Tuning an antibody against a DUF5615 protein

The starting design is an antibody Fv set against a DUF5615 domain-containing protein from the Microgenomates group. Every structure and binding outcome here is computed, and none is measured.

Target sequence: MSKKLKFIADESLEYSIVLWLRKLNYDVIAIAEDFPSLEDERVLEKATQETRIIITNDKDFGDLIFLKQLPHKGVVLLRFRTEVVKTKIKFLKSFLKNYSNKIINKFTVIDESKIRIRKSEDS

Starting Fv sequence: VH: EVQLLESGGGLVQPGGSLRLSCAASGFTFSDYFMAWVRQAPGKGLEWVSRISADSVRIHYADSVKGRFTISRDNSKNTLYLQMNSLRAEDTAVYYCAGYEVVHRKYRGDSSFGGFQHWGQGTLVTVSS VL: DIQMTQSPSSLSASVGDRVTITCRASQSISKGLAWYQQKPGKAPKLLIYKASKLQTGVPSRFSGSGSGTEFSLTISGLQPDDFATYYCQQLDGIPSTFGQGTKVEIK

Predicted starting complex, target first:
């Protein structure tokens, strides 16, 4: 049995996705539950300290990682055109099945057509 | 007509136990983060414990950790607080409170970030 | 723990007055602050969330401001119904601590 990933979901992620991840026994902190209004830099700092992968709809985490070069333990950015949560869950289910061991310390973008994974800690 | 109704308070000796219940109606209980907040006579509000909608995330104040257990039954729309090893300083009115965790298309109109719904409270007195 | 300090502990004011209550956090809580009103023998009522957002059904004479460590609740045009104790609560850290309260008395 592989070890389950640990996530932190910012306020942009649909709460039903948080609940779905927890049903799969992922350890998920939801910012909307525990730390409402926590700023994105503080969310990133917390995720790094606790070795959590950020899962988010907010593209601004890209700026924190690539422009400000802040440390992280992984970011999964959802860029779906649809707002239908069942559809997002369908893609996330396939994504986690196939990529869960490849996203640690990576910046990953998922949309309806493809998955893009970038390194961010090379210097 | 949101309603939260606490019950199960009463007089108990130090070292004793009580179980509080909070019956919820008028809203979708399973969408709510729930908490217990207490108020000693003549004193301010003190956060006691909270539980996520799915019971996966649970937190306690240090003063009650190991003695109190929060739980919920979403099929019965009920929140619980099992209180063991009660002490005189646990004497308070205990409030059930609800915090909606929702994502809206326009996030600026969400009301998360505060407890919107409160019960009237139930008194727990711990005295010899 | 994040300590929340309210001031003043009590105040007296007349109907129509503008009153301001302050709340200071021992460390930055961004905008993760709520304000509650509590009348004697009643449950608290949410007034303001995320430091400045007015809860549905709360009169517009209530307003909140602040970010970081300094916050205020303002009542513009105090009414007899506003006699109560007011609490701030931070929700940016665990435990989600309350201020000690501010009692507003109407002369």
């Amino acid at each position: 049995m592989s070890k389950k990933l640990k996530f932190i979901a910012d306020e942009s992620l649909e709460y039903s996705i948080v609940l779905w991840l927890r049903k799969l026994n992922y350890d998920v902190i939801a910012i909307a539950e525990d730390f409402p209004s926590l700023e994105d830099e503080r969310v990133l700092e917390k995720a790094t300290q606790e070795t959590r992968i950020i899962i988010t709809n907010d593209k601004d985490f890209g700026d924190l990682i690539f422009l400000k070069q802040l440390p992280h333990k992984g970011v999964v950015l959802l860029r779906f055109r649809t707002e239908v949560v069942k559809t997002k869950i369908k893609f996330l289910k396939s994504f986690l099945k196939n990529y869960s061991n490849k996203i640690i310390n990576k910046f990953t973008v998922i949309d309806e057509s493809k998955i893009r994974i970038r390194k961010s800690e090379d210097s | 007509e949101v309603q939260l109704l606490e019950s199960g308070g009463g007089l108990v000796q130090p070292g004793g136990s009580l179980r509080l219940s909070c019956a919820a109606s008028g809203f979708t209980f399973s969408d709510y983060f729930m908490a217990w907040v207490r108020q000693a006579p003549g004193k301010g509000l003190e956060w006691v414990s909270r539980i996520s909608a799915d019971s996966v995330r649970i937190h306690y104040a240090d003063s009650v950790k190991g003695r109190f257990t929060i739980s919920r039954d979403n099929s019965k729309n009920t929140l619980y607080l099992q209180m063991n090893s009660l002490r005189a300083e646990d004497t308070a009115v205990y409030y059930c409170a609800g915090y909606e965790v929702v994502h809206r298309k326009y996030r600026g109109d969400s009301s998360f970030g505060g407890f919107q719904h409160w019960g009237q409270g139930t008194l727990v007195t711990v005295s010899s | 723990d994040i300590q929340m300090t309210q001031s003043p502990s009590s105040l007296s004011a007349s109907v129509g007055d503008r009153v301001t209550i302050t709340c200071r956090a021992s460390q930055s809580i961004s905008k993760g602050l709520a304000w509650y009103q509590q009348k004697p023998g009643k449950a608290p009522k949410l007034l303001i969330y995320k430091a400045s957002k007015l809860q549905t059904g709360v009169p517009s004479r209530f307003s909140g401001s602040g970010s970081g460590t300094e916050f205020s609740l303002t009542i513009s045009g105090l009414q007899p119904d506003d006699f109560a104790t007011y609490y701030c609560q931070q929700l940016d850290g665990i435990p989600s601590t309350f201020g000690q309260g501010t009692k507003v008395e109407i002369k």

HC and LC mark the antibody's heavy and light chains, each numbered sequentially. The HC loops cover the target's helical Tyr15, Leu19 and Arg22 and its Ala32 to Asp34 stretch, while the LC lies along the loop from Phe35 to Glu39. Salt bridges join HC Asp54 to target Arg22, HC Arg50 and Arg57 to target Asp34, LC Lys50 to target Glu11, and LC Asp92 to target Arg42. Each mutant is compared with the baseline, the best design so far.

The first mutant, HC Lys105→Arg/LC Gly93→Ser, ranks about the same as the start, which remains the baseline. Both positions are marginal: HC Lys105 grazes target Glu83 and the arginine finds no lasting partner, while either residue at LC 93 only brushes target Phe35. New hydrogen bonds from HC Arg104 and Ser111 to target Glu11 may be offset by packing lost elsewhere.

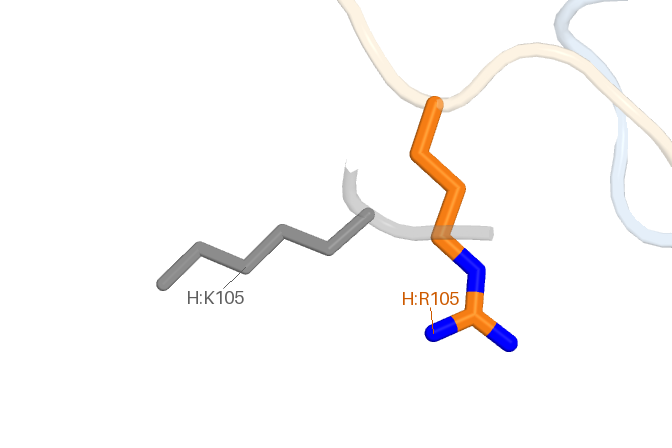
HC Lys105→Arg, with the old binder laid onto the new pose, in the close-up colours of gray for old, orange for new and blue for target residues, though none is near enough to draw here. In every panel, a dashed line is a polar contact in that particular model; a bond that most other predictions lack is treated as absent in the text.

HC Arg50→Tyr/Arg107→His is predicted to bind worse. The original arginines form a salt bridge with target Asp34 and pack against target Ser12, respectively. The mutant cannot be placed reliably on the target, so its contacts are unknown and neither change can be singled out.

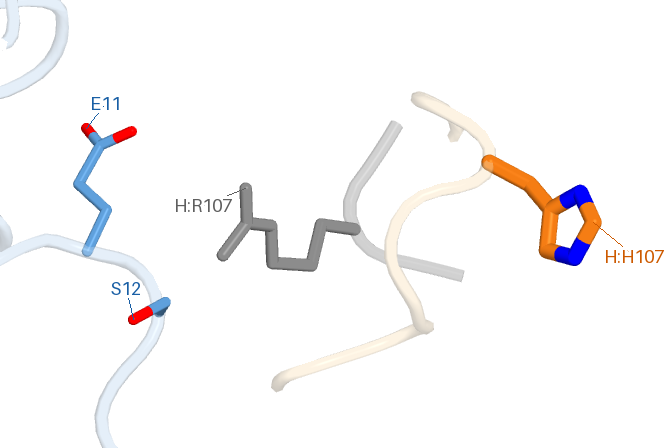
HC Arg107→His near target Glu11 and Ser12, with the mutant laid onto the earlier pose.

LC Asp92→Ser is predicted to impair binding severely, and leaves the pose uncertain. This CDR-L3 aspartate pairs with target Arg42, and a short, neutral serine cannot replace its charge. Since this is the only change, the salt bridge probably matters to the starting design.

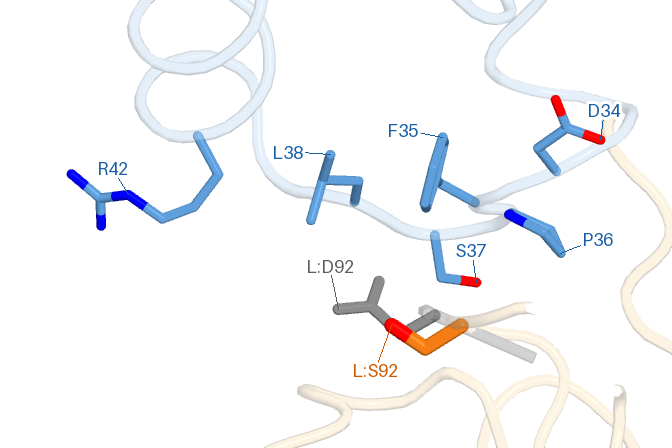
LC Asp92→Ser with target Asp34 to Leu38 and Arg42.

HC His59→Tyr is expected to hurt. The CDR-H2 histidine makes only glancing contact with target Asp34, and the tyrosine gives no dependable pose. The larger ring may fit poorly, but the contacts do not explain the loss.

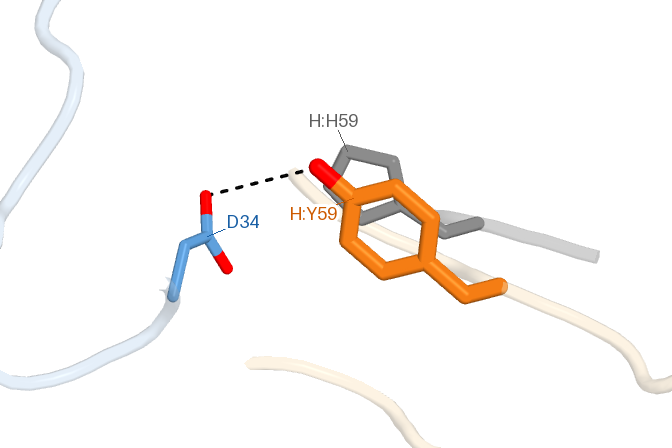
HC His59→Tyr beside target Asp34.

With HC Val101→Ile/LC Ile94→Leu, predicted binding is essentially unchanged, and the baseline stays. HC 101 keeps its packing on target Tyr15 and trades Glu33 for Ala32, while LC 94 keeps target Asp34 and lets go of Phe35. Both sites seem to tolerate a modest reshaping of an aliphatic side chain.

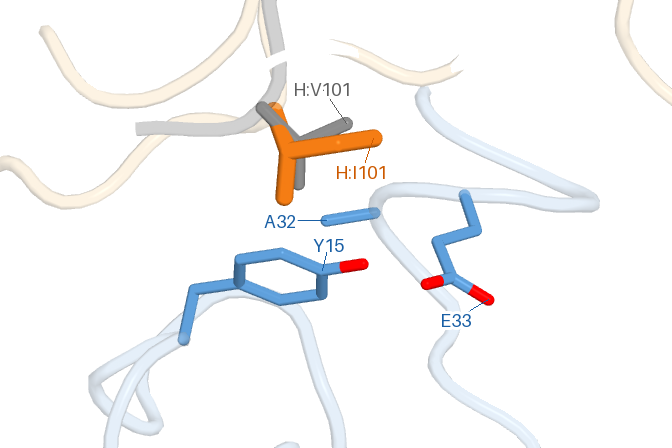
HC Val101→Ile with target Tyr15, Ala32 and Glu33.

HC Ser52→Glu/LC Lys50→Tyr ranks far worse, with no trustworthy pose. HC Ser52 sits at the edge of contact with target Tyr15, Arg22 and Glu33, where a glutamate could bring crowding and charge repulsion. The LC change removes the salt bridge to target Glu11, but the two effects cannot be separated.

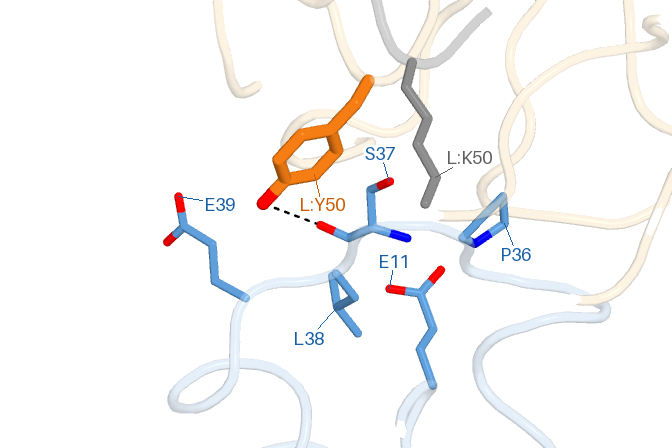
LC Lys50→Tyr with target Glu11 and Pro36 to Glu39.

LC Leu91→Trp is predicted to boost binding greatly and becomes the baseline. Both side chains pack on target Pro36 from CDR-L3, but the broad indole likely covers the proline ring better, a familiar favorable pairing. Meanwhile LC Lys50 gives up its salt bridge to target Glu11 and packs on Ser37, so that bridge appears dispensable.

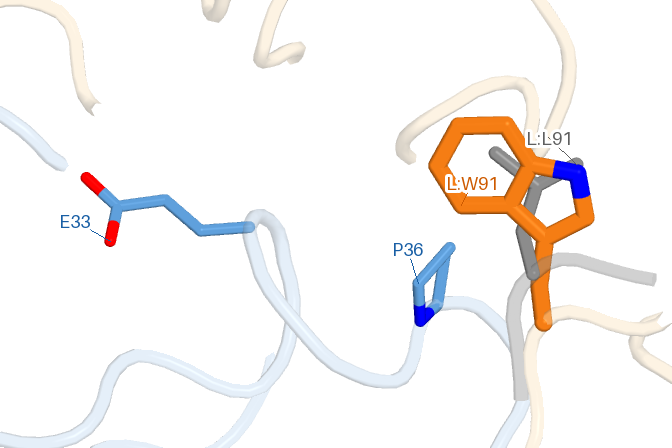
LC Leu91→Trp with target Glu33 and Pro36.

Next, HC Phe33→Leu/His103→Tyr is predicted to bind better, and both changes carry forward. The leucine packs on target Glu33 as the phenylalanine does. At HC 103, the tyrosine loses the histidine's hydrogen bond to the backbone of target Glu14 but spreads its packing across Ser12, Leu13 and Glu14. HC Lys105 also gains a salt bridge to target Glu83. The benefit could come from either change.

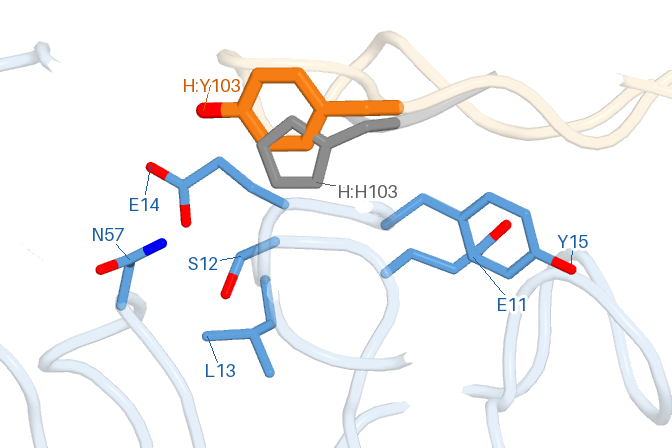
HC His103→Tyr with target Glu11 to Tyr15 and Asn57.

HC Asp54→Met/LC Gly32→Tyr is predicted to diminish binding sharply, and the mutant has no reliable placement. HC Asp54 lies close to the like charge of target Glu33, but it also packs on Leu19 and pairs with Arg22, which methionine cannot do by charge. LC Gly32 just reaches target Pro36, and a tyrosine there may be too bulky. Either could be responsible.

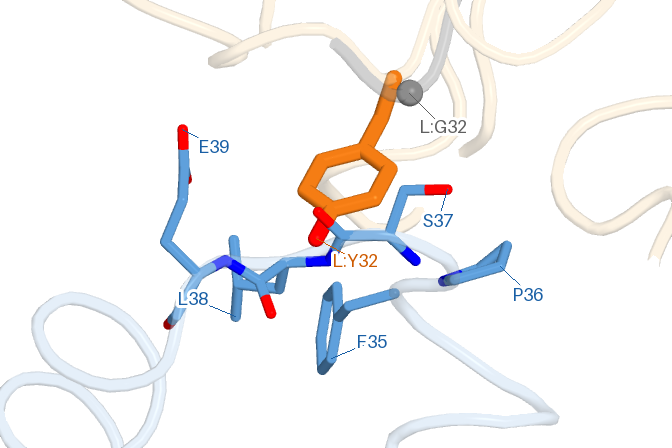
LC Gly32→Tyr near target Phe35 to Glu39, with the mutant laid onto the earlier pose.

The mutant HC Ala53→Tyr/LC Ser30→Phe ranks worse. The tyrosine extends the alanine's packing on target Tyr15 to Leu19, and LC 30 shifts from target Leu38 to Arg42. Both rings find partners, so the contacts give no clear reason for the decline.

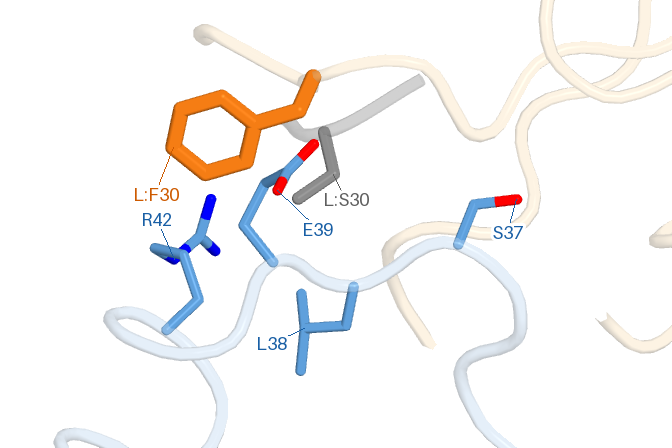
LC Ser30→Phe with target Ser37, Leu38, Glu39 and Arg42.

HC Ala53→Phe/Asp54→Asn is expected to hurt considerably, and its pose is unresolved. It puts a ring where alanine meets target Tyr15 and removes the charge facing target Arg22. Both features recur in mutants that fall behind, suggesting that this part of CDR-H2 prefers a small residue followed by an acid, although neither change is tested alone.

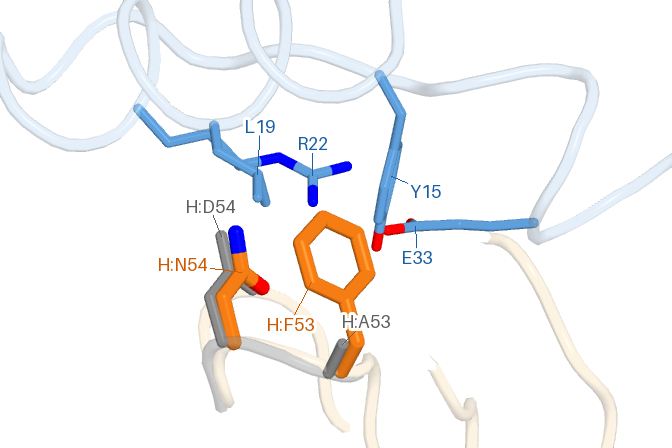
HC Ala53→Phe/Asp54→Asn near target Tyr15, Leu19, Arg22 and Glu33, with the mutant laid onto the earlier pose.

HC Arg50→Asn is predicted to improve binding and joins the baseline. The arginine forms a salt bridge with target Asp34 and a hydrogen bond to the Glu33 backbone, whereas the asparagine holds no steady contact. HC His59 now hydrogen bonds to target Asp34, though some packing by HC Arg57 and Tyr99 is lost. A smaller residue may let the neighbors settle around the aspartate, which would also fit the poorer result of the mutant carrying a bulky tyrosine here.

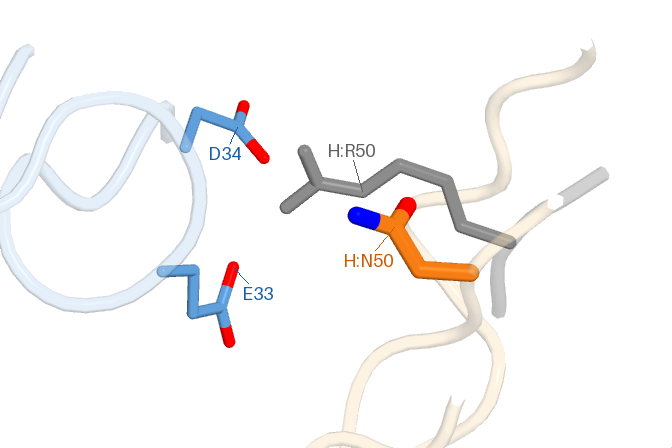
HC Arg50→Asn with target Glu33 and Asp34.

HC Tyr103→His/Phe112→Gly ranks better and becomes the baseline. The restored histidine packs on target Glu14, just as the tyrosine does. HC Phe112 has no stable contact by this stage, while the glycine makes a backbone hydrogen bond to target Ser37, and HC Tyr99 regains packing on target Pro36. Dropping an idle ring may let CDR-H3 approach more closely, but the credit belongs to the pair.

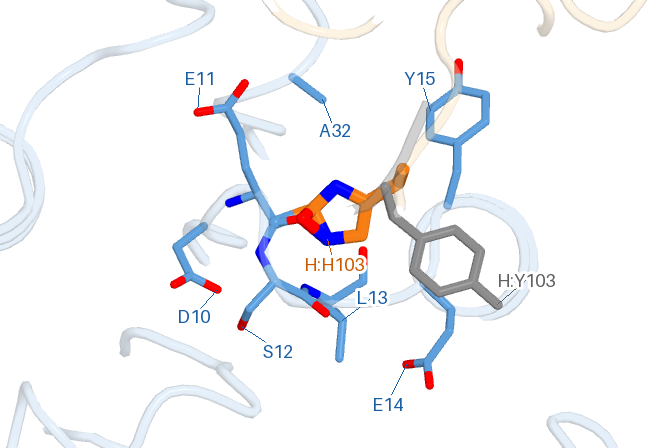
HC Tyr103→His with target Asp10 to Tyr15 and Ala32.

HC His103→Tyr/LC Gly93→Ser is predicted to bind worse. The changed positions keep their contacts, HC 103 on target Glu14 and LC 93 faintly on Phe35. Elsewhere, HC Arg104 and Lys105 engage target Glu11 and Glu83, but HC Gly112 loses its bond to target Ser37 and LC Ser30 loses its hold on Glu39. Those losses along the target loop may outweigh the gains.

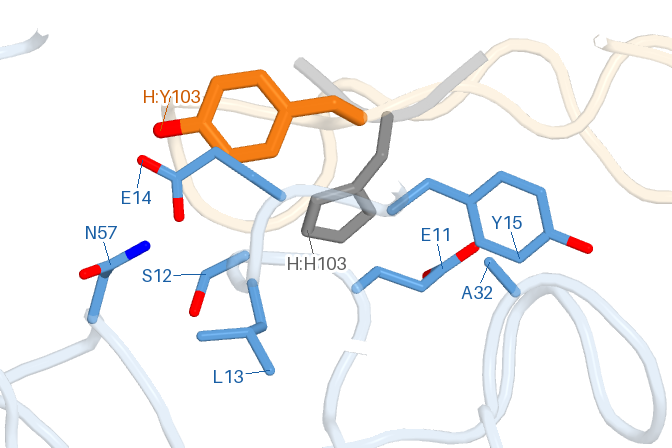
HC His103→Tyr with target Glu11 to Tyr15, Ala32 and Asn57.

For HC His103→Tyr/LC Ile94→Tyr, the prediction is much worse binding. HC 103 again stays on target Glu14. The LC tyrosine keeps target Asp34 and adds a hydrogen bond to the Glu33 backbone, but leaves Phe35. LC Gly93 gains a backbone bond to target Asp34, while HC His59 loses its bond to that residue and HC Arg57 and Tyr99 lose packing on target Ile29 and Pro36. Leucine also leaves Phe35 without an evident penalty, so disruption by the larger ring is the likelier explanation, with HC Tyr103 possibly contributing.

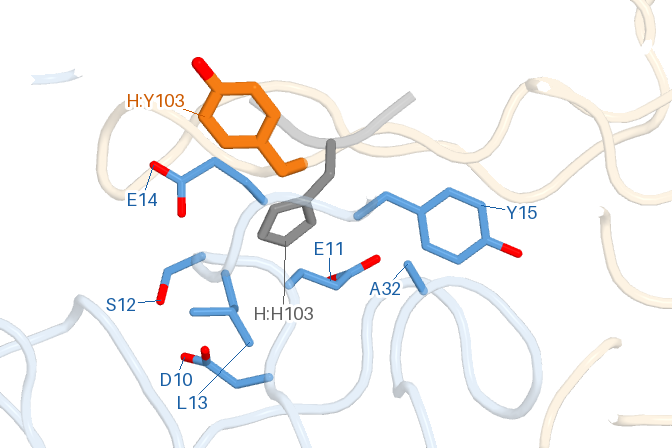
HC His103→Tyr with target Asp10 to Tyr15 and Ala32.

The best design overall carries HC Phe33→Leu/Arg50→Asn/Phe112→Gly and LC Leu91→Trp. It is predicted to bind far better than the start, with a confidently modelled interface.

Final Fv sequence: VH: EVQLLESGGGLVQPGGSLRLSCAASGFTFSDYLMAWVRQAPGKGLEWVSNISADSVRIHYADSVKGRFTISRDNSKNTLYLQMNSLRAEDTAVYYCAGYEVVHRKYRGDSSGGGFQHWGQGTLVTVSS VL: DIQMTQSPSSLSASVGDRVTITCRASQSISKGLAWYQQKPGKAPKLLIYKASKLQTGVPSRFSGSGSGTEFSLTISGLQPDDFATYYCQQWDGIPSTFGQGTKVEIK

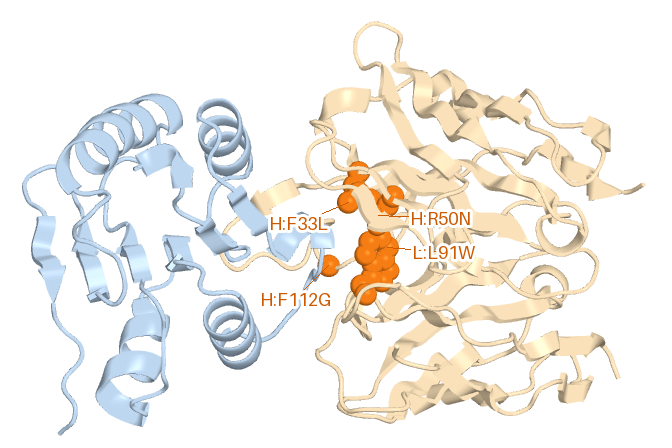
The final complex, with the target pale blue, the binder pale orange and the side chains that differ from the start as orange spheres.

For this target, the predictions favor a broad aromatic against Pro36, supplied by LC Trp91 and supported by HC Tyr99. Around target Asp34 they favor a compact HC Asn50, with HC Arg57 and His59 providing the salt bridge and hydrogen bond. Aliphatic residues suit HC 101 against target Tyr15 and LC 94 against target Asp34. Small HC Gly112 and LC Ser30 hydrogen bond to the target loop at Ser37 and Glu39.

The predictions also favor keeping a small HC 53 and an acidic HC 54 facing the helix that bears target Arg22. LC Asp92 is worth retaining too, although its bridge to target Arg42 is not among the final contacts. Added bulk elsewhere calls for caution: mutants with large aromatics at HC 50, 53 or 59 or LC 30, 32, 50 or 94 all rank worse, though only HC 59 is tested alone.